Student: The target is a bacterial TfoX C-terminal domain-containing protein.

Target sequence: MELTDLPNIGPKLAENLCRVGVTTPEQLRELGAQESFLRIRAQVDPTACFHQLTALAGAEDGIPKKALSQEKKAALRTFFDSL

Starting nanobody: QVQLQESGGGLVQPGGSLRLSCAASGLTSSRNLMSWYRQAPGKERELVATTFSVIGYIQYADSVKGRFTISRDNAKNTVSLQMNSLKPEDTAVYYCNLLELSRGSAESYWGQGTQVTVSS

Computed backbone of the complex, before any changes:
Amino acid sequence: MELTDLPNIGPKLAENLCRVGVTTPEQLRELGAQESFLRIRAQVDPTACFHQLTALAGAEDGIPKKALSQEKKAALRTFFDSL
Amino acid sequence: QVQLQESGGGLVQPGGSLRLSCAASGLTSSRNLMSWYRQAPGKERELVATTFSVIGYIQYADSVKGRFTISRDNAKNTVSLQMNSLKPEDTAVYYCNLLELSRGSAESYWGQGTQVTVSS
């Protein structure tokens, strides 16, 4: 199973994940969306936005990012605003 | 219960230096962001610097880049902020913040603050 088989993960996000050592869906779920996002922002793209964070969170849970609960979106917002 | 204790504030002349420290206790997760915020009278609280416990993620506000250095000791759960070349506009109450991370959740904790005053 490839990263691009996950919801919300297109070729560019998959490339960025690979650059930070996250090459499989299993690795993404183990590391988690928040830490994967931090690695991308620190090592690949310092302009990575909140929408990319929600894309990763949805992919971790196997759902479209629009389907994230309001509780999860609020927690992601709190995390993002601390960066 | 997570608790944060800041120290190291004080009065200093322009061009001087101070080192702030923040010690965290009661953590239940090794994954956290530790940050320094500041708030001057009549202004909104602003992020100064942040660092993550797991990787070498560090971020600074543009206004302090090159003058301030954040560092952390994960064994002691302590973060420090070395503030050099201080200016009057750096005068504020400085707060330590810890964001404790778990899957799908983030819990925020604040210290009581330490005053930094830069004045001739």
């Amino acid at each position: 199973m490839e990263l691009t088989d996950l919801p919300n993960i297109g070729p560019k996000l998959a490339e960025n994940l690979c650059r930070v050592g996250v090459t499989t869906p299993e690795q993404l779920r183990e590391l988690g969306a928040q830490e994967s996002f931090l690695r991308i922002r620190a090592q690949v793209d310092p302009t990575a936005c909140f929408h990319q964070l929600t894309a990763l969170a949805g992919a971790e849970d196997g759902i479209p990012k629009k389907a994230l609960s309001q509780e999860k979106k609020a927690a992601l917002r709190t995390f993002f605003d601390s960066l | 219960q997570v608790q944060l204790q800041e120290s190291g504030g004080g009065l200093v002349q322009p061009g001087g230096s101070l080192r702030l420290s923040c010690a965290a206790s009661g953590l239940t997760s090794s994954r956290n962001l530790m940050s320094w915020y500041r708030q001057a009278p009549g202004k909104e609280r602003e992020l100064v610097a942040t660092t993550f416990s797991v990787i070498g993620y560090i971020q600074y506000a543009d206004s302090v880049k090159g003058r301030f250095t954040i560092s952390r000791d994960n064994a002691k759960n302590t973060v420090s902020l070395q503030m050099n070349s201080l200016k009057p506009e750096d005068t504020a109450v400085y707060y330590c913040n810890l964001l404790e991370l778990s899957r799908g959740s983030a819990e925020s904790y604040w210290g009581q603050g330490t005053q930094v005053t830069v004045s001739s």

Tutor: The structures here are computed, so every effect on binding is a prediction and none is a measurement.

Student: Numbering each chain sequentially, the first trial is Phe52Asn in the binder's CDR2. How does it fare?

Tutor: The starting design has no reliable pose, so Phe52 has no contacts we can assign. The variant comes out behind in the prediction. It has no dependable pose either, so contacts cannot explain the difference. The starting design remains the template, meaning the best design so far, on which each trial builds.

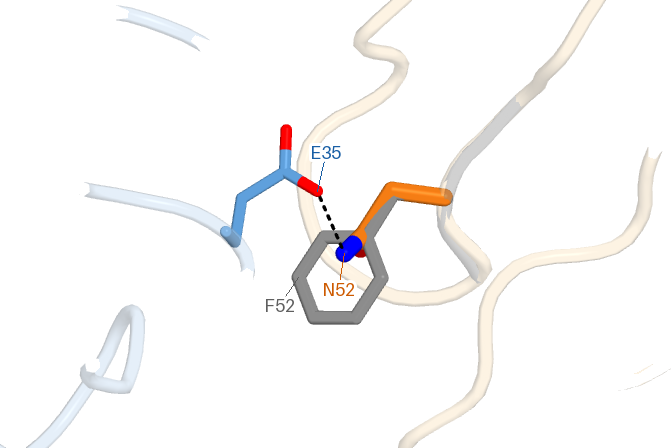
Phe52Asn near target Glu35, with the old binder laid onto the new pose, the old side chain gray, the new one orange and target residues blue. These views use one predicted model apiece and draw its polar contacts as dashes; a bond that most other predictions lack is treated as absent in the text.

Student: What about Val54His, in the same loop?

Tutor: Val54 likewise has no assignable partner. This substitution comes out ahead in the prediction and enters the template. The binder now has a defined pose, with His54 just grazing target Glu35. So light a contact hardly explains the gain; perhaps removing the branched valine suits the loop's shape.

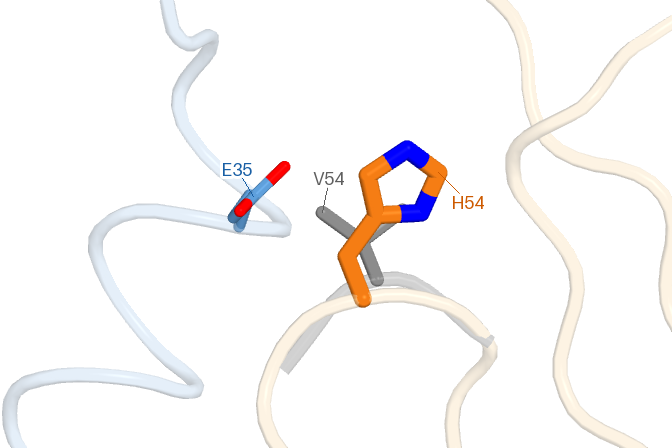
Val54His beside target Glu35.

Student: What happens with Ser105Gly in CDR3?

Tutor: Ser105 hydrogen-bonds through its backbone to target Gln34. The prediction puts the variant far behind the template, with no reliable pose. Glycine retains the backbone atoms for that bond, but its flexibility may let the loop stray from a useful shape.

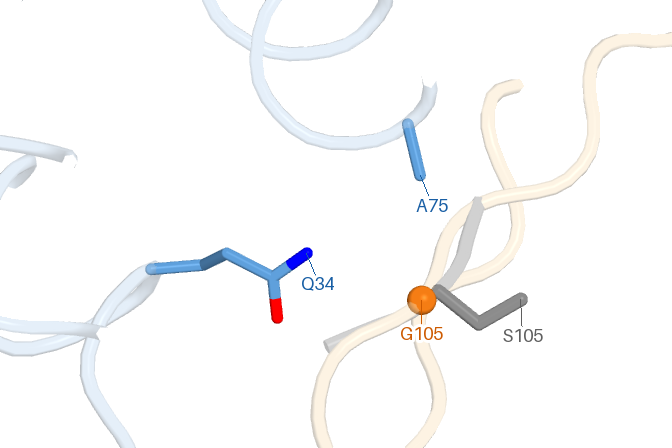
Ser105Gly with target Gln34 and Ala75.

Student: And Arg31Tyr in CDR1?

Tutor: The binder's Arg31 forms a salt bridge with target Glu35. Tyrosine comes out far behind in the prediction, and the binder's placement becomes uncertain. A neutral ring cannot replace arginine's positive charge or flexible reach, which probably matters beside this glutamate.

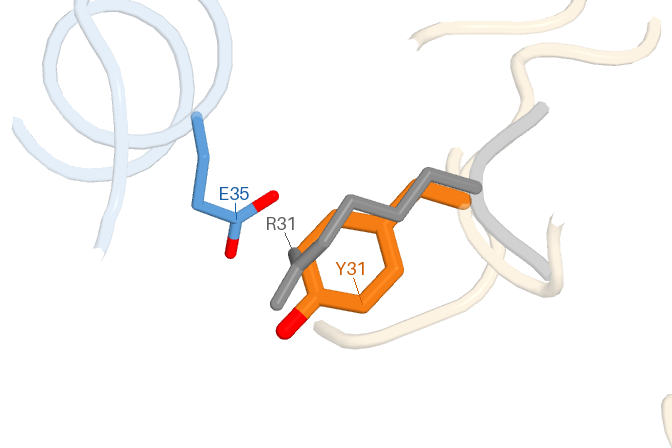
Arg31Tyr near target Glu35.

Student: How does Ser105Arg do?

Tutor: It replaces the same serine whose backbone bonds to target Gln34. This variant lands far behind in the prediction and has no settled pose. Since both removing and greatly enlarging the side chain do badly, the loop may need a small residue that is less flexible than glycine.

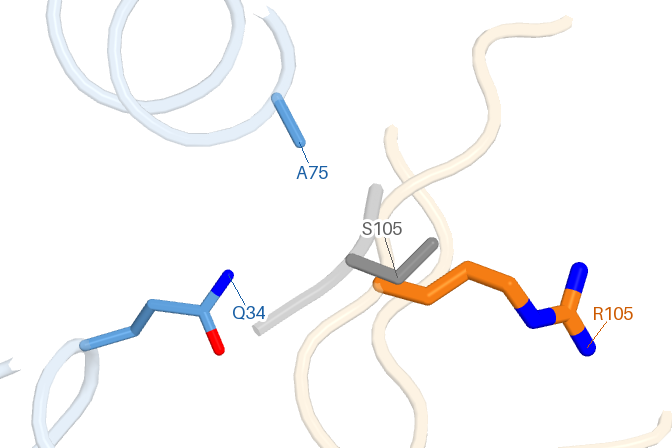
Ser105Arg laid onto the earlier design's pose, with target Gln34 and Ala75.

Student: What about Ser102Asn/Arg103His, both in CDR3?

Tutor: Ser102 only brushes target Gln34. Arg103 forms salt bridges with target Glu60 and Asp61, and also lies against Glu60 and hydrogen-bonds to its backbone. The pair comes out far behind in the prediction, without a trustworthy pose. Histidine is shorter and mostly neutral, so losing the hold on that acidic patch is a plausible cause, though the two substitutions cannot be separated.

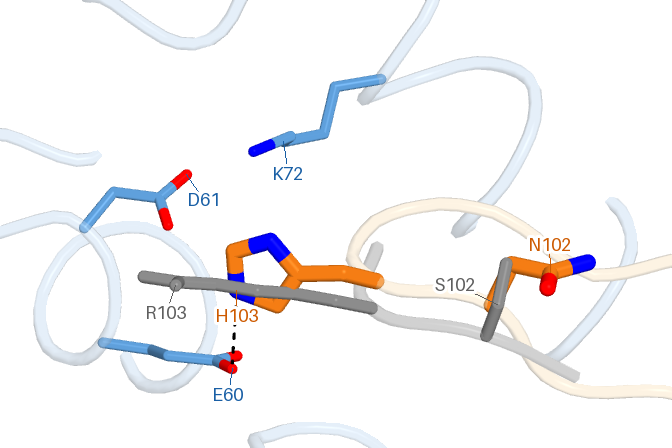
Ser102Asn/Arg103His with target Glu60, Asp61 and Lys72.

Student: And Tyr57Val/Arg103Tyr?

Tutor: Tyr57, in CDR2, rests against target Leu38 and Leu83, while Arg103 pairs with target Glu60 and Asp61. In the prediction this combination falls far behind, and no clear pose emerges. Valine offers less surface to the leucines, and tyrosine offers no positive charge to the acids. Either change, or both, could be responsible.

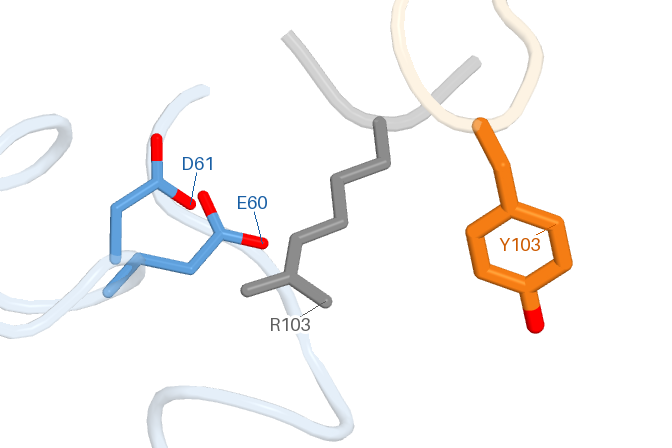
Arg103Tyr, with the variant laid onto the earlier design's pose, beside target Glu60 and Asp61.

Student: What does Leu33Tyr do in CDR1?

Tutor: Leu33 nestles against target Phe79 and Leu83. The substitution comes out far behind in the prediction, and the binder cannot be placed reliably. This nonpolar patch may lack room for an aromatic ring.

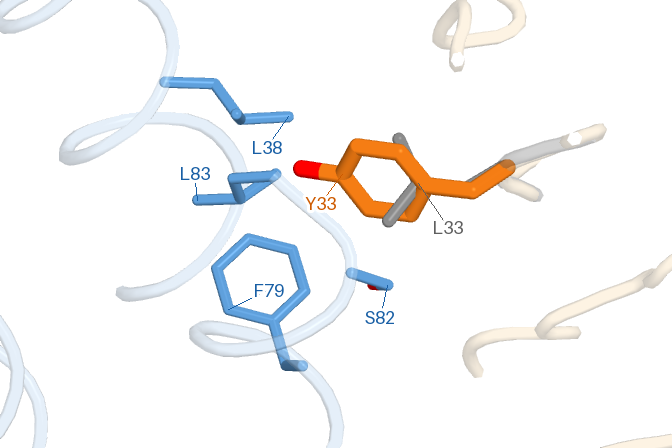
Leu33Tyr laid onto the earlier design's pose, with target Leu38, Phe79, Ser82 and Leu83.

Student: How about Ile55Ser/Gly104Glu?

Tutor: Ile55, in CDR2, lies against target Leu38 and Arg39. Gly104, in CDR3, skims target Gln34, Lys72 and Ala75. The prediction places the pair behind the template, with an uncertain pose. Serine may give up useful nonpolar contact, and glutamate may crowd or restrict the loop, but this trial isolates neither effect.

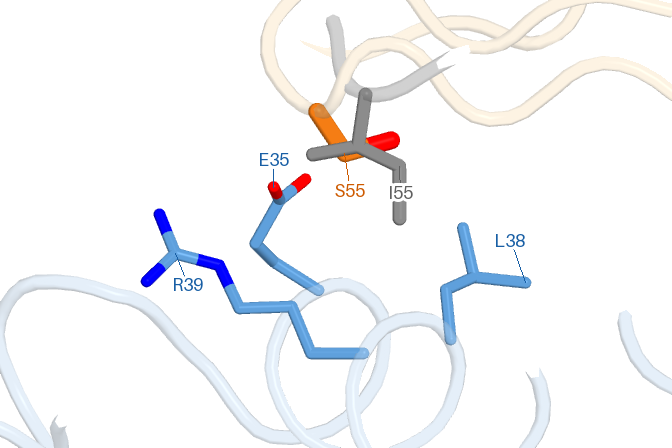
Ile55Ser with target Glu35, Leu38 and Arg39.

Student: What comes of Leu101Phe in CDR3?

Tutor: Leu101 sits against target Phe79. Phenylalanine comes out behind in the prediction. Its ring touches target Gln34 and Phe79, binder Ser102 gains a backbone hydrogen bond to Gln34, and binder Ala106 settles against target Ala75 and Thr78. However, binder Thr50 loses its hydrogen bond to the backbone of target Ser82, binder Leu99 leaves Thr78, and binder Ser105 loses its bond to Gln34. The ring seems to rearrange the interface at a net cost.

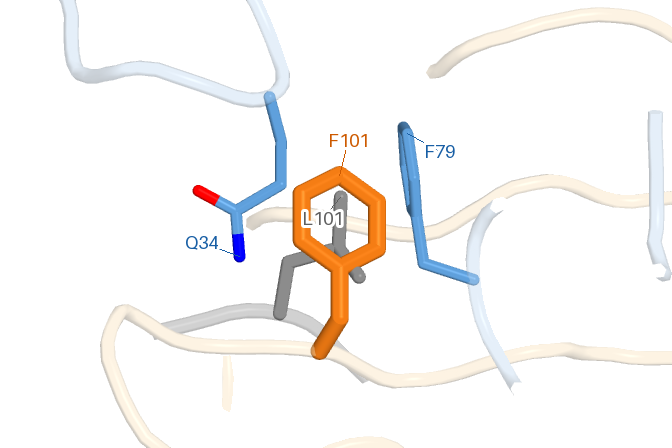
Leu101Phe with target Gln34 and Phe79.

Student: And Ala106Val, further along CDR3?

Tutor: Ala106 makes only glancing contact with target Ala75. Valine comes out ahead in the prediction and joins His54 in the template. It rests against target Thr78, although binder Leu99 loses contact with target Phe79. Valine's extra methyl groups probably fill space along the target helix that alanine leaves open.

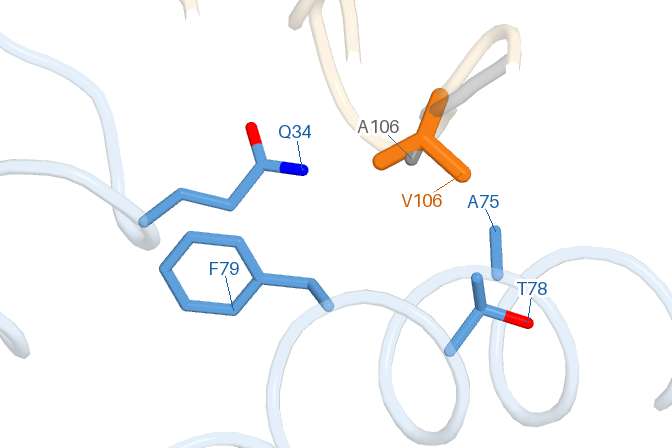
Ala106Val with target Gln34, Ala75, Thr78 and Phe79.

Student: What about Phe52Tyr?

Tutor: In the current template, Phe52 lies against target Glu35 and Leu38. The prediction puts tyrosine ahead, so it is carried forward. It keeps those contacts and adds a hydrogen bond to Glu35. The likely advantage is a hydroxyl that serves the glutamate while the ring still covers the leucine. The earlier asparagine offered polarity without that ring.

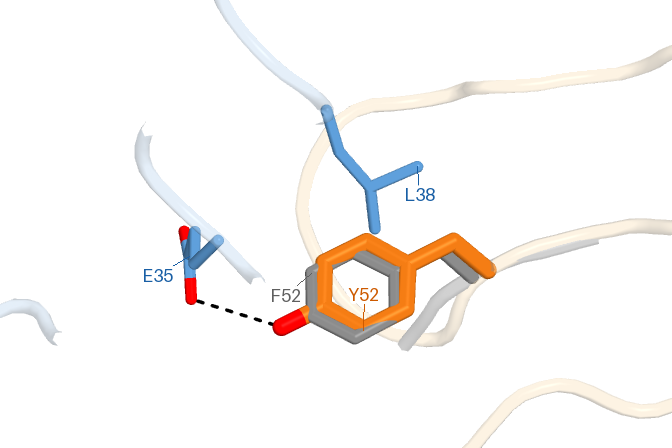
Phe52Tyr with target Glu35 and Leu38.

Student: How does His54Gly/Ser108Gln compare?

Tutor: His54 grazes target Glu35, and Ser108, in CDR3, has no consistent partner on the target. Together the substitutions come out ahead in the prediction, and both enter the template. Gly54 makes no lasting contact and Gln108 only brushes target Thr78, so contacts explain little. Glycine might ease the CDR2 turn, but neither substitution can be credited alone.

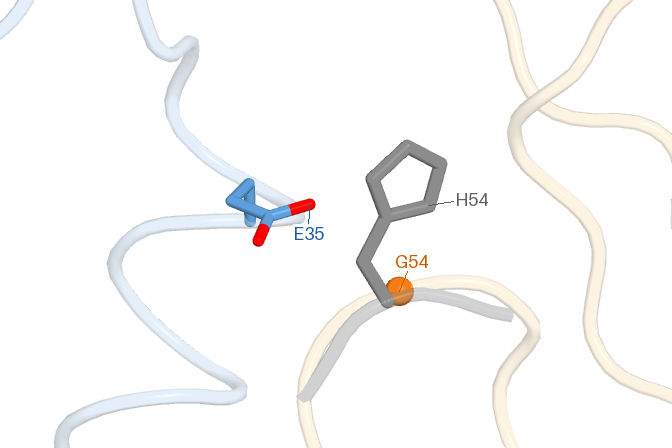
His54Gly near target Glu35.

Student: What happens with Leu33Phe?

Tutor: Leu33 still contacts target Phe79 and Leu83. This variant ends up far behind in the prediction, with no dependable pose. Phenylalanine lacks tyrosine's hydroxyl yet also does badly, which suggests that the trouble is the ring's size or shape.

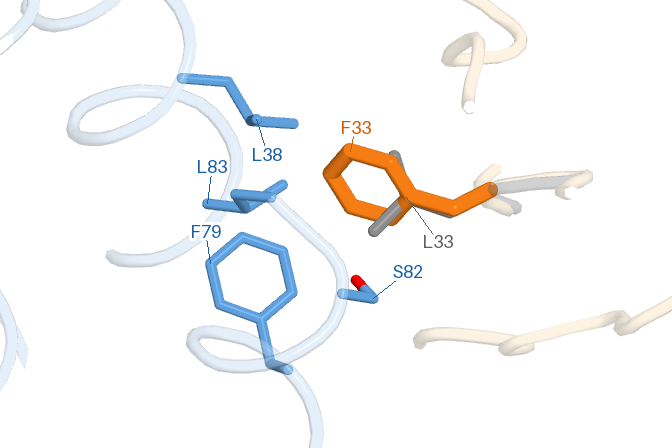
Leu33Phe laid onto the earlier design's pose, with target Leu38, Phe79, Ser82 and Leu83.

Student: And Leu101Trp?

Tutor: Leu101 now touches target Gln34 as well as Phe79. Tryptophan comes out about level in the prediction, so the template keeps leucine. Trp101 retains those contacts and reaches target Leu38. Binder Leu99 regains Phe79, and binder Arg103 adds a backbone hydrogen bond to target Lys72, but binder Ser105 loses its bond to Gln34. Gains and losses may cancel. Bulk alone therefore seems not to explain phenylalanine's result here, though that trial used an earlier template.

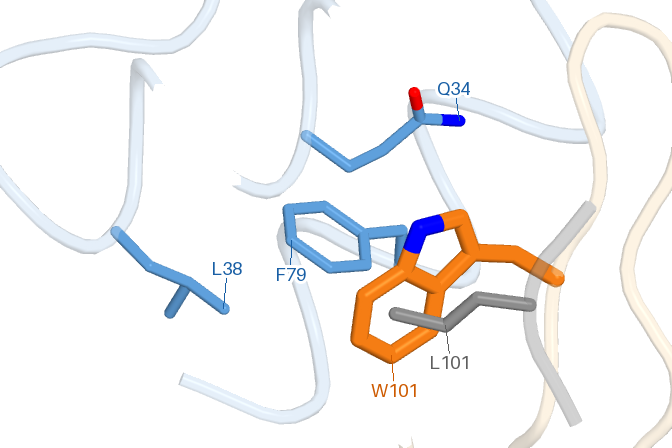
Leu101Trp with target Gln34, Leu38 and Phe79.

Student: What does Ile55Arg do?

Tutor: Ile55 leans on target Leu38 and Arg39. In the prediction, the substitution comes out behind. It brings a positive charge close to target Arg39, and binder Tyr57 loses contact with target Ala42. Repulsion in place of a snug nonpolar contact is the likely cost.

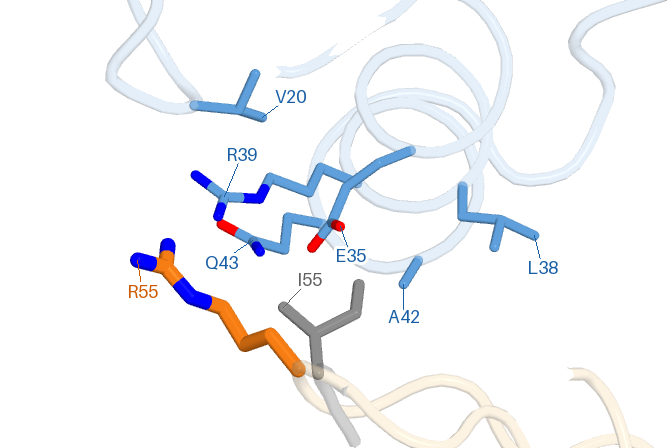
Ile55Arg with target Glu35, Leu38, Arg39 and Ala42 among the surrounding residues.

Student: How about Val106Phe?

Tutor: Val106 now rests against target Ala75 and Thr78. Phenylalanine falls behind in the prediction. It touches the same residues, while binder Leu99 loses its contact with Thr78. The larger ring may disturb that neighboring contact without finding a new partner.

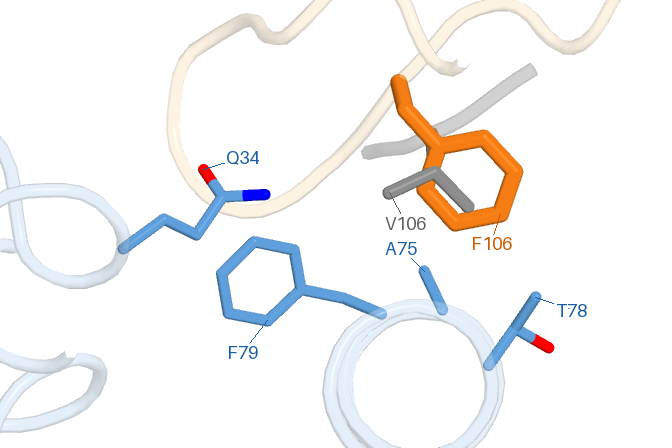
Val106Phe with target Gln34, Ala75, Thr78 and Phe79.

Student: Which design is best overall?

Tutor: It is the template carrying Phe52Tyr/Val54Gly/Ala106Val/Ser108Gln relative to the start. It comes out far ahead of the starting design in the prediction, and its interface is modeled with confidence.

Final sequence: QVQLQESGGGLVQPGGSLRLSCAASGLTSSRNLMSWYRQAPGKERELVATTYSGIGYIQYADSVKGRFTISRDNAKNTVSLQMNSLKPEDTAVYYCNLLELSRGSVEQYWGQGTQVTVSS

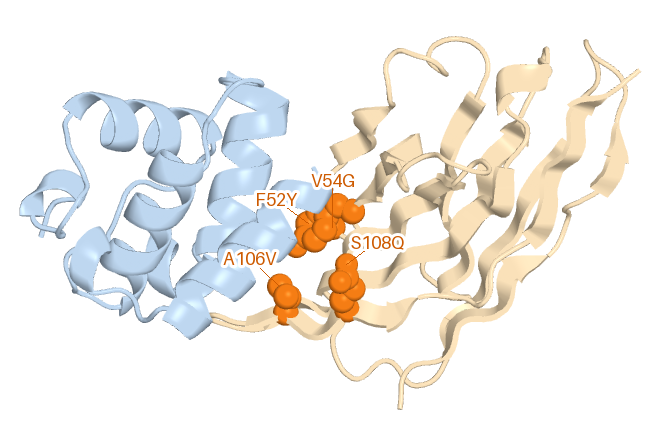
The whole final complex, with the target pale blue, the binder pale orange and the side chains that differ from the start as orange spheres.

Student: So what does this target want from a binder?

Tutor: The predictions favor fitted nonpolar contacts around target Leu38, Phe79 and Leu83. On the binder, that means leucine at 33 against Phe79 and Leu83, isoleucine at 55 against Leu38, and tyrosine at 57 spanning Leu38, Ala42 and Leu83. Binder Leu101 covers target Gln34 and Phe79, with tryptophan tolerated there. A medium-sized valine at 106 suits target Ala75 and Thr78, with binder Leu99 also meeting Thr78.

They favor polar partners around that patch as well. Binder Tyr52 hydrogen-bonds to target Glu35, binder Arg103 pairs with target Glu60 and Asp61, and the backbone of binder Ser105 bonds to target Gln34. Binder Arg31, earlier paired with Glu35, bonds to the backbone of target Leu31 in the final model. Binder Thr50 and framework Leu47 meet target Ser82, though neither was varied, and the evidence for Tyr57 and Arg103 comes from contacts and paired substitutions.

The predictions disfavor aromatic rings at binder position 33, phenylalanine at 101 or 106, asparagine at 52, and glycine or arginine at 105. They also argue against a positive charge at 55, beside target Arg39, and against giving up the binder's arginines at 31 and 103.